# Reshaping a minibinder against an IS200-like transposase domain

The starting design is a 94-residue minibinder that rests two helices against a bacterial transposase IS200-like domain-containing protein.

Target sequence: MANGHMTTEGRASARPIVSKEDARKRVPPARNRKHPLHLPPGEKHNRAIIIYVTACTAKRRKILASSRGHAAIVGTWHEASKWLVGRYVVMPDHVHFFCAPNGVDIPSLERWMQYWKTIVTKTIGAKKGEVWQRDHWDRQLRSSESYASKWEYVRRNPVRHGLCEDPDDWPYQGELNILQW

Starting design: MRYRDILTPASRRALDRLAAFVRANLDSPDFHPDQVHPFYFDAGADLDDAETPAERRRARRGVDLLKRTYRALNDPPSPEAIRAQLERILRESQ

Structure prediction before any mutation:
Amino acid sequence: MANGHMTTEGRASARPIVSKEDARKRVPPARNRKHPLHLPPGEKHNRAIIIYVTACTAKRRKILASSRGHAAIVGTWHEASKWLVGRYVVMPDHVHFFCAPNGVDIPSLERWMQYWKTIVTKTIGAKKGEVWQRDHWDRQLRSSESYASKWEYVRRNPVRHGLCEDPDDWPYQGELNILQW
Amino acid sequence: MRYRDILTPASRRALDRLAAFVRANLDSPDFHPDQVHPFYFDAGADLDDAETPAERRRARRGVDLLKRTYRALNDPPSPEAIRAQLERILRESQ
């Protein structure tokens, strides 16, 4: 699984994703022993998995919030398609984003992050270790949380840091894929 | 053995600052768990700077503790459960 070659592992699988319609027609995957009767079983078994990720620069250098940094980050997410990135915001010294697995038999988030960090570093012409901290932060969104509401909080980070007055004016943000939630 | 005895000085400082921040702000209507990210970023820089395997293990413990703290602040079965977890972490930082 882990290696410096991510071309195959970084590409999306051809396998279909489980949709809301598919959940209604299929036996839920491996979880038929669940209760309660008050909740639709298929909806619970087919809820999307969304991971909230934050990655910080080495020494907290303020080097990401530029057209070049933004393009390198996003361009690498397009190439590293084994995980799908949804909403994101690029801050000067860190990036927040939401992602979901793109099918089955994908690399772990940790290995995908290592790959993505390596390629972004090469793309912006920096030396190994100059751009990113080795570690990252991640948390799976709970079933009780709203992705849209979490994004509303996260998108205002540039405003909270005094970088703009309206979050819509921050240029280093977007949505690459619409994540099921 | 206390957590501060097995952490680097930088990780201890990050935990202490996180604890002080949360104590001061937990009851504020403006408090949000993401406000503690800078303390995690500082611990991550400390991990990157570790030069020996022993230093790396201590710095990793600090990062992992701060990650666990952040997750506890974001996993709100109730405000009371969050407060209880925070008080335990603060006691361990003494």
């Amino acid at each position: 699984m882990a290696n410096g070659h991510m071309t195959t592992e970084g590409r999306a699988s051809a396998r279909p994703i489980v949709s809301k319609e598919d959940a209604r027609k299929r036996v839920p995957p491996a979880r038929n022993r669940k209760h309660p009767l008050h909740l639709p079983p298929g909806e619970k078994h087919n809820r999307a998995i969304i991971i909230y990720v934050t990655a910080c620069t080495a020494k907290r250098r303020k080097i990401l919030a530029s057209s070049r940094g933004h393009a390198a980050i996003v361009g690498t997410w397009h190439e590293a398609s084994k995980w799908l990135v949804g909403r994101y915001v690029v801050m000067p010294d860190h990036v927040h984003f939401f992602c979901a697995p793109n099918g089955v038999d994908i690399p772990s988030l940790e290995r995908w992050m290592q790959y993505w960090k390596t390629i972004v570093t090469k793309t912006i012409g920096a030396k190994k270790g100059e751009v990113w901290q080795r570690d990252h932060w991640d948390r799976q969104l709970r079933s009780s949380e709203s992705y849209a509401s979490k994004w509303e909080y996260v998108r205002r980070n540039p405003v909270r840091h005094g970088l703009c007055e309206d979050p819509d004016d921050w240029p280093y943000q977007g949505e690459l894929n619409i994540l099921q939630w | 053995m206390r957590y501060r005895d097995i952490l680097t000085p930088a990780s201890r400082r990050a935990l202490d600052r996180l604890a002080a921040f949360v104590r001061a702000n937990l009851d504020s209507p403006d408090f949000h768990p993401d406000q503690v990210h800078p303390f995690y970023f500082d611990a991550g820089a400390d991990l990157d700077d570790a030069e020996t395997p022993a230093e790396r293990r201590r710095a990793r413990r600090g990062v992992d503790l701060l990650k666990r703290t952040y997750r506890a602040l974001n996993d709100p079965p109730s405000p009371e459960a969050i407060r209880a977890q925070l008080e335990r972490i603060l006691r361990e930082s003494q």

The binder's helix 2 runs across the target's strand residues Tyr52, Thr54, Cys56 and His94 and reaches the loops bearing Lys59, Arg60, Gln133 and Arg134. Helix 3 follows the target from Asp135 to Arg139, and both helices touch the target's Trp137. All structures here, and all verdicts on binding, come from computation rather than measurement.

## Trial 1: Y40M

Replacing the binder's Tyr40, in helix 2, with methionine makes the design rank higher. Tyrosine lies against the target's His136 and Trp137 and hydrogen-bonds to the His136 backbone. Methionine keeps only the Trp137 contact, while binder Val63 also settles onto that ring. A slimmer, flexible side chain may let the helices fit around the tryptophan more comfortably. This design becomes the current lead.

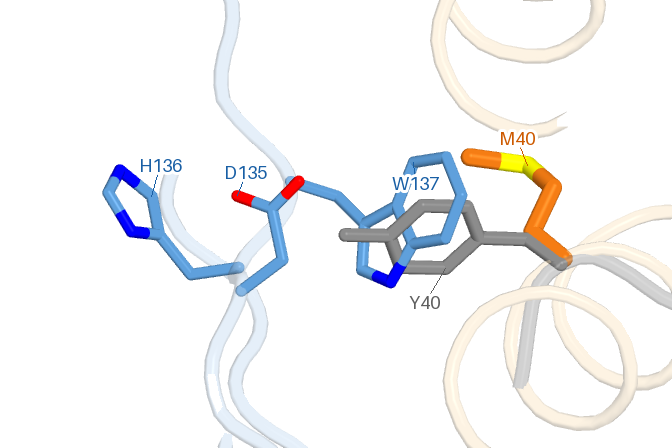
Y40M beside the target's Asp135, His136 and Trp137, with the old side chain in gray, the new one in orange and target residues in blue. The close-ups each come from a single predicted structure, whose polar contacts are dashed; the text goes by what most predictions agree on, which may be fewer bonds.

## Trial 2: N74Q

N74Q, in helix 3, leaves predicted affinity about the same. Both amides touch the target's Arg139 and hydrogen-bond to it, so the extra methylene seems to add nothing. The current lead keeps Asn74.

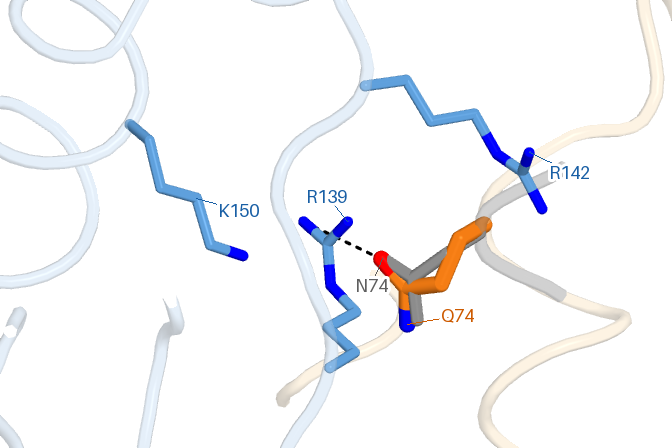
N74Q with the target's Arg139, Arg142 and Lys150.

## Trial 3: R60S

The ranking is essentially unchanged by R60S in the binder's helix 3. Arginine forms a salt bridge with target Asp135, whereas serine finds no lasting partner, and binder Val63 slips off target Trp137. The bridge appears dispensable, but the replacement is not kept.

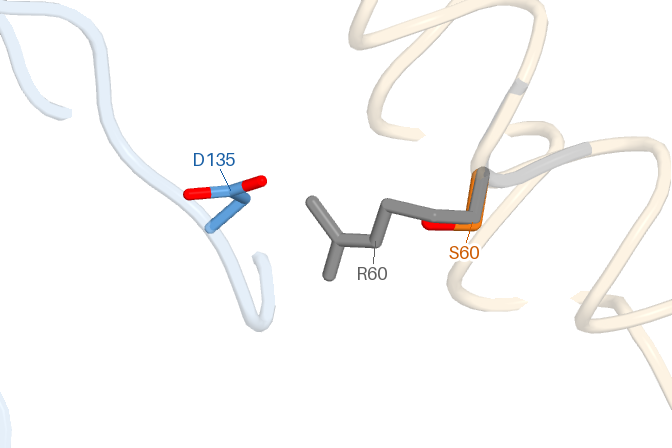
The binder's R60S near the target's Asp135.

## Trial 4: K67W and D75F

Together, K67W in helix 3 and D75F in the following loop are strongly disfavored by the calculation. The binder loses salt bridges to the target's Asp135 and Arg142 and a hydrogen bond to its His136 backbone. Both new rings find surfaces to lean on, but the binder shifts and its Arg71 lets go of target Asp138. Aromatic bulk seems a poor substitute for charge pairing here, though neither replacement can be blamed alone.

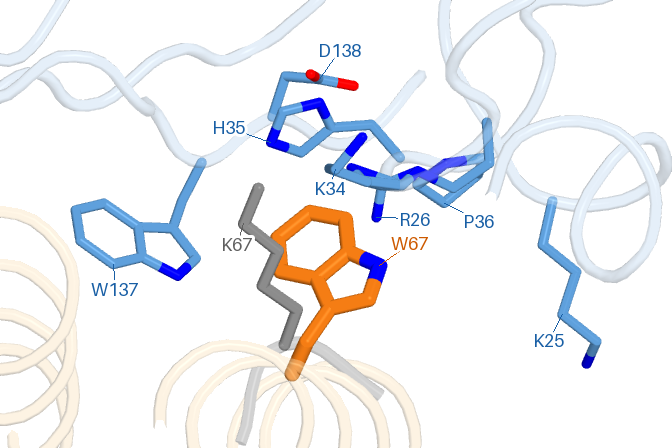
K67W, with the old binder overlaid on the new pose, near target residues including His35, Pro36, Trp137 and Asp138.

## Trial 5: H37R

With H37R in helix 2, the design ranks lower. Histidine only grazes the target's Tyr52, Thr54 and His96; arginine presses against all three and hydrogen-bonds to Thr54. The added contacts do not explain the decline, although an accompanying shift of the binder suggests that the long, charged side chain is awkward to accommodate.

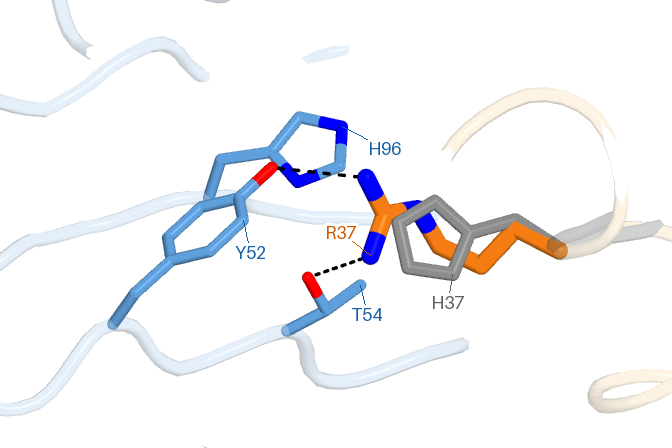
H37R by the target's Tyr52, Thr54 and His96, with the old binder overlaid on the new pose.

## Trial 6: R60Y

R60Y, in helix 3, is about neutral in the calculation. The salt bridge to target Asp135 gives way to a glancing touch, and binder Leu47 now meets target Arg134. As with serine, losing this charge has little apparent cost. The current lead still carries only Y40M.

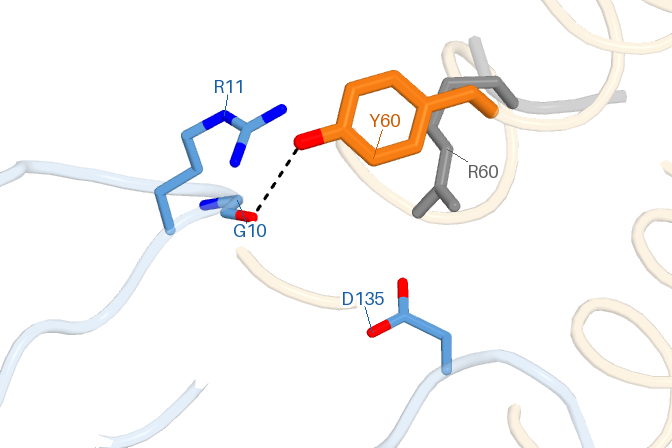
The binder's R60Y with the target's Gly10, Arg11 and Asp135.

## Trial 7: F41T and D48R

The modelled interface deteriorates sharply when helix 2 receives F41T and D48R. Binder Phe41 covers the target's Thr54, Cys56, Arg60, His94 and Trp137; the small, polar threonine keeps only Trp137 of these, also meeting Gln133 and His136. At binder position 48, an aspartate paired with target Arg134 becomes a positive charge beside it, albeit with a bridge to Asp135. The binder adopts a different pose. Lost packing and charge repulsion could both contribute.

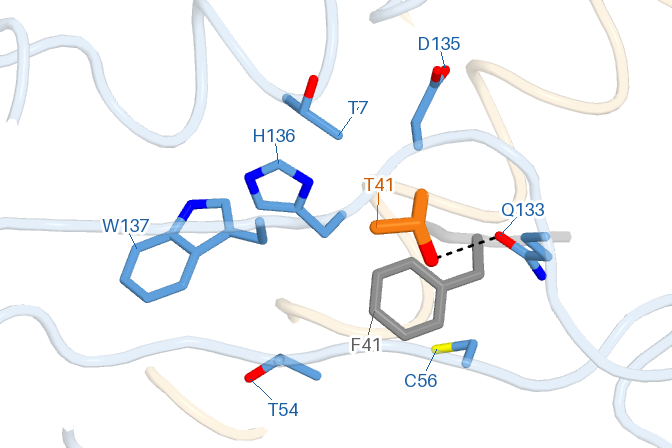
F41T, with the old binder overlaid on the new pose, among target residues including Thr54, Cys56, Gln133 and Trp137.

## Trial 8: D34W

Predicted affinity is lower with D34W in helix 2. Aspartate hydrogen-bonds to the target's Tyr52 and pairs with its Lys150. Tryptophan spreads over those residues, Tyr153 and Val154, but makes neither polar link, and binder Asn74 loses its hydrogen bond to target Arg139. Although binder His37 gains contacts, this site seems to prefer a well-placed carboxylate to a broad ring.

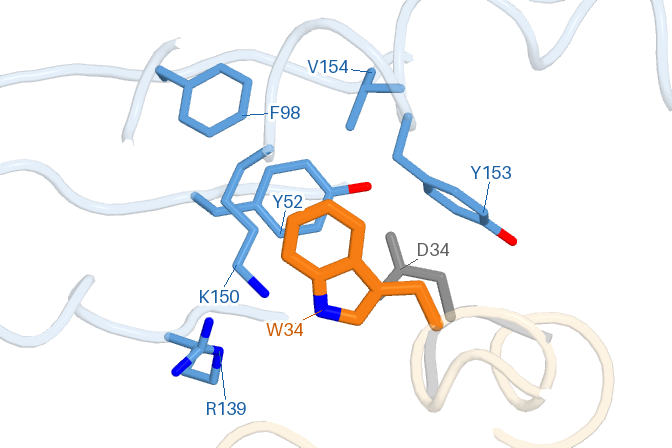
D34W among target residues including Tyr52, Lys150, Tyr153 and Val154.

## Trial 9: H32F and K67N

The calculation disfavors H32F, in the loop before helix 2, combined with K67N in helix 3. Phenylalanine keeps histidine's contact with target Tyr153 and adds Lys150. Asparagine still touches target Trp137 but lacks lysine's links to Asp135 and the His136 backbone. The binder moves, and its Asp34 leaves Tyr153. Losing the lysine is a plausible cause, but it is never replaced on its own.

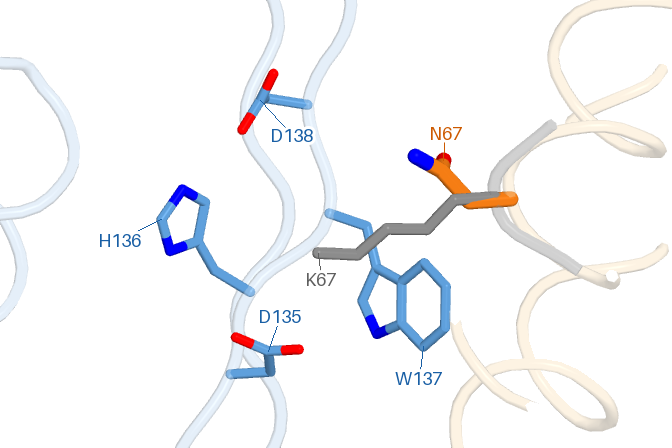
K67N beside the target's Asp135, His136, Trp137 and Asp138.

## Trial 10: F41M and L47A

The modelled interface improves when helix 2 receives F41M and L47A. Methionine gives up phenylalanine's contacts with target Thr54 and Trp137 but retains Cys56, Arg60 and His94, and its backbone still bonds to Gln133. Alanine removes a leucine that only brushes the target. Meanwhile, binder His37 settles against target Tyr52, and the backbone of binder Pro38 gains a hydrogen bond to target Arg60. The helix may simply seat better, through either replacement or both. The pair joins Y40M in the current lead.

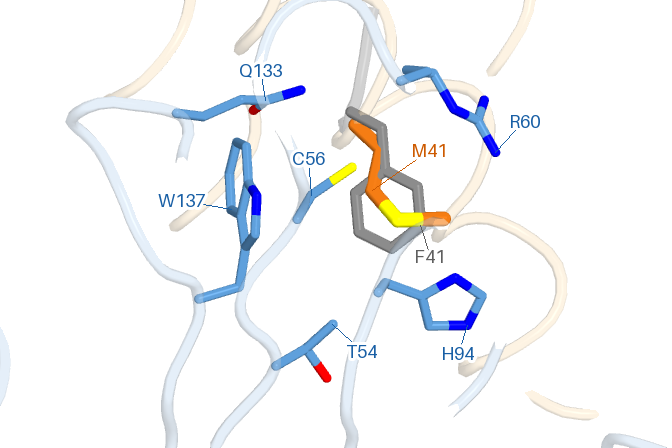
F41M among target residues including Cys56, Arg60, His94 and Gln133.

## Trial 11: M40A and A45S

M40A with A45S, both in helix 2, ranks far lower. Alanine at 40 still touches target Trp137, though it has much less surface to offer. Serine at 45 contacts target Gln133 without the former backbone hydrogen bond. As the binder shifts, its Met41 loses hold of target His94 and Gln133. Too little bulk at 40 or an added hydroxyl at 45 could be unsettling the helix.

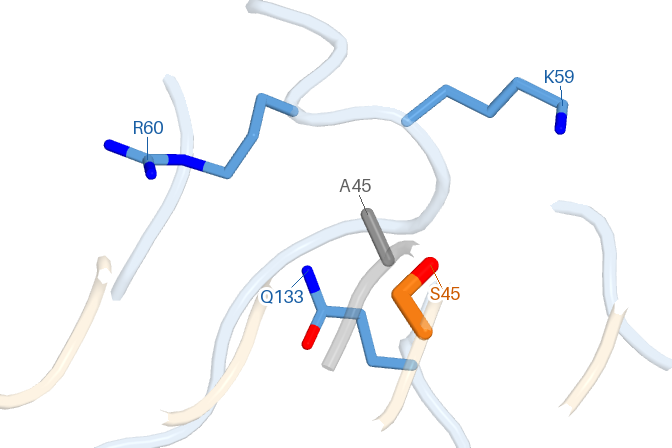
A45S with the target's Lys59, Arg60 and Gln133.

## Trial 12: R71A

R71A, in helix 3, lowers predicted affinity. Arginine holds the target's Asp138 through both a salt bridge and a hydrogen bond to its backbone. Alanine makes no stable contact, and the pose changes somewhat. Unlike the binder's Arg60, this arginine appears to be an anchor.

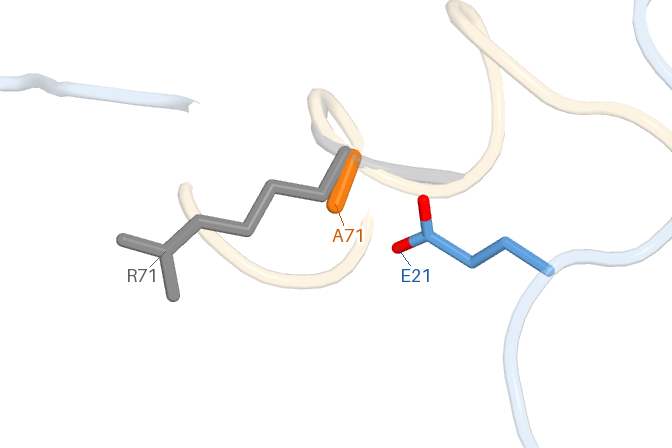
R71A, with the old binder overlaid on the new pose and the target's Glu21 drawn.

## Trial 13: M40Y and D48L

Combining M40Y and D48L in helix 2 is heavily disfavored by the calculation. The restored tyrosine touches target Trp137, as methionine does, but leucine loses aspartate's hydrogen bond to the target's Arg134 backbone and finds nothing in return. The binder shifts, breaking hydrogen bonds to target Tyr52 and Arg60. Tyrosine already ranks below methionine in trial 1, so the leucine may be only part of the problem.

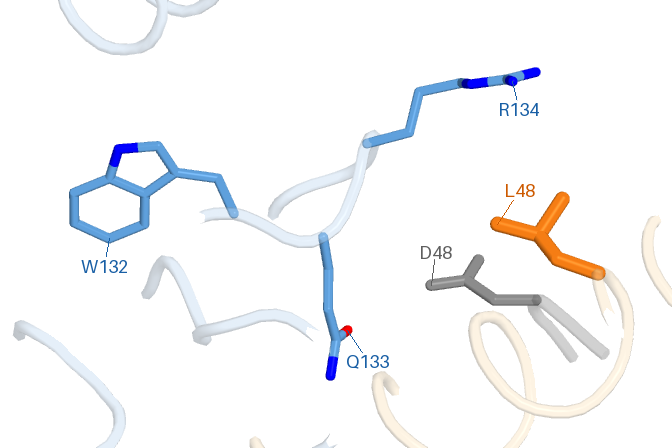
D48L beside the target's Trp132, Gln133 and Arg134.

## Trial 14: H37L

The design with H37L in helix 2 ranks lower than the current lead. Histidine rests on target Tyr52, while leucine contacts Thr54 and Trp137 instead. Binder Asp48 also ends up near the like-charged target Asp135. With both arginine and leucine disfavored, histidine's compact, flat ring may be what suits this position.

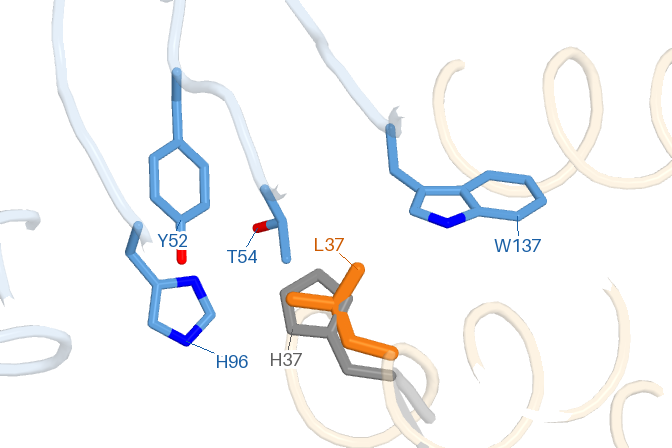
H37L with the target's Tyr52, Thr54, His96 and Trp137.

## Trial 15: M40R

Predicted affinity is much lower after M40R in helix 2. Arginine makes only faint contact with target Trp137, where methionine sits snugly. The binder shifts, and its Asp34 and His37 lose their respective hydrogen bond and packing with target Tyr52. A new salt bridge from binder Asp30 to target Arg156 does not compensate. Position 40 seems best served by a medium-sized nonpolar side chain.

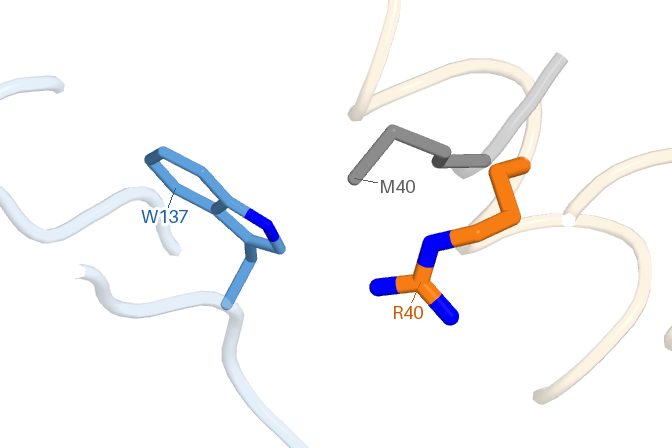
M40R next to the target's Trp137.

## Trial 16: R56E and L66M

R56E and L66M, both in helix 3, leave the ranking about level. Glutamate creates a salt bridge to target Arg134 from a previously idle position, while methionine drops leucine's marginal contact with target Trp137. The bridge may be worth little, or the two effects may cancel. Neither replacement is carried forward.

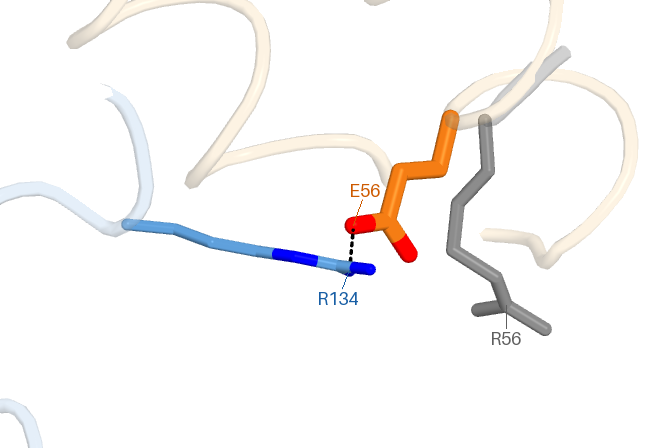
R56E next to the target's Arg134.

## Trial 17: H37L and G44S

With H37L and G44S in helix 2, the modelled interface deteriorates. Leucine again trades target Tyr52 for Thr54 and Trp137. Serine adds hydrogen bonds to target Gln133 and Asp135 where glycine hardly engages, but binder Asp34 loses its bridge to target Lys150, and binder Asp48 again approaches Asp135. Since H37L alone ranks lower, serine evidently fails to rescue it; its own effect remains unknown.

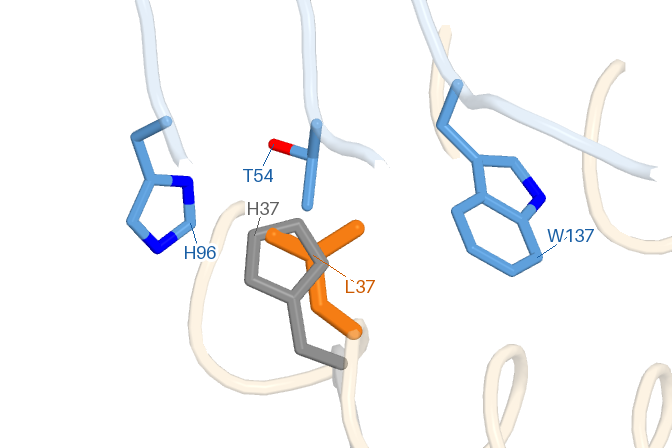
H37L by the target's Thr54, His96 and Trp137, with the old binder overlaid on the new pose.

## The resulting design: Y40M, F41M and L47A

The best design overall comes from trial 10. It ranks far higher than the starting design, and its interface is predicted with confidence.

Final sequence: MRYRDILTPASRRALDRLAAFVRANLDSPDFHPDQVHPFMMDAGADADDAETPAERRRARRGVDLLKRTYRALNDPPSPEAIRAQLERILRESQ

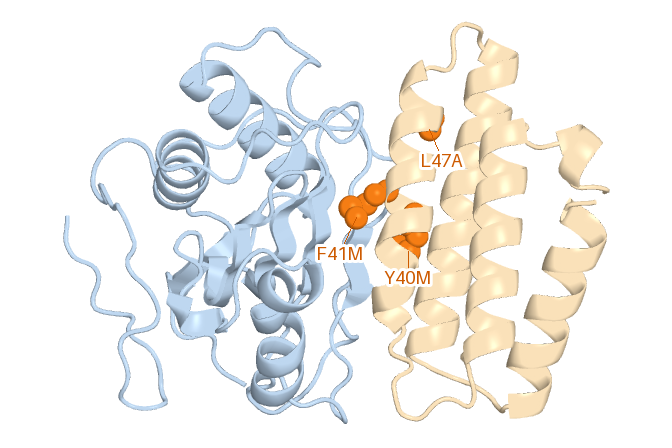
The final complex, with the target in pale blue, the binder in pale orange and the side chains from Y40M, F41M and L47A as orange spheres.

## What this target wants from a binder

The predictions favor flexible, nonpolar side chains at the center of helix 2: Met40 against the target's Trp137, and Met41 against its Cys56, Arg60 and His94. The case for Met40 is direct, whereas Met41 is favored only as part of a pair with Ala47.

Around that center, they favor keeping specific polar residues. Binder Asp34 supplies a carboxylate to target Tyr52 and Lys150, binder His37 lays a small ring on Tyr52, and binder Arg71 grips target Asp138. The binder's Asp48, Lys67 and Asp75 also look worth preserving, though that evidence comes from paired replacements. Binder position 60 tolerates serine or tyrosine, and position 74 accepts either amide.

The calculations argue against arginine at binder position 40, against trading the polar anchors for hydrophobic residues and, less certainly, against small side chains at 40 or 41. Extra contacts alone are a poor guide: every variant here that displaces the binder ranks lower, whatever new contacts it gains.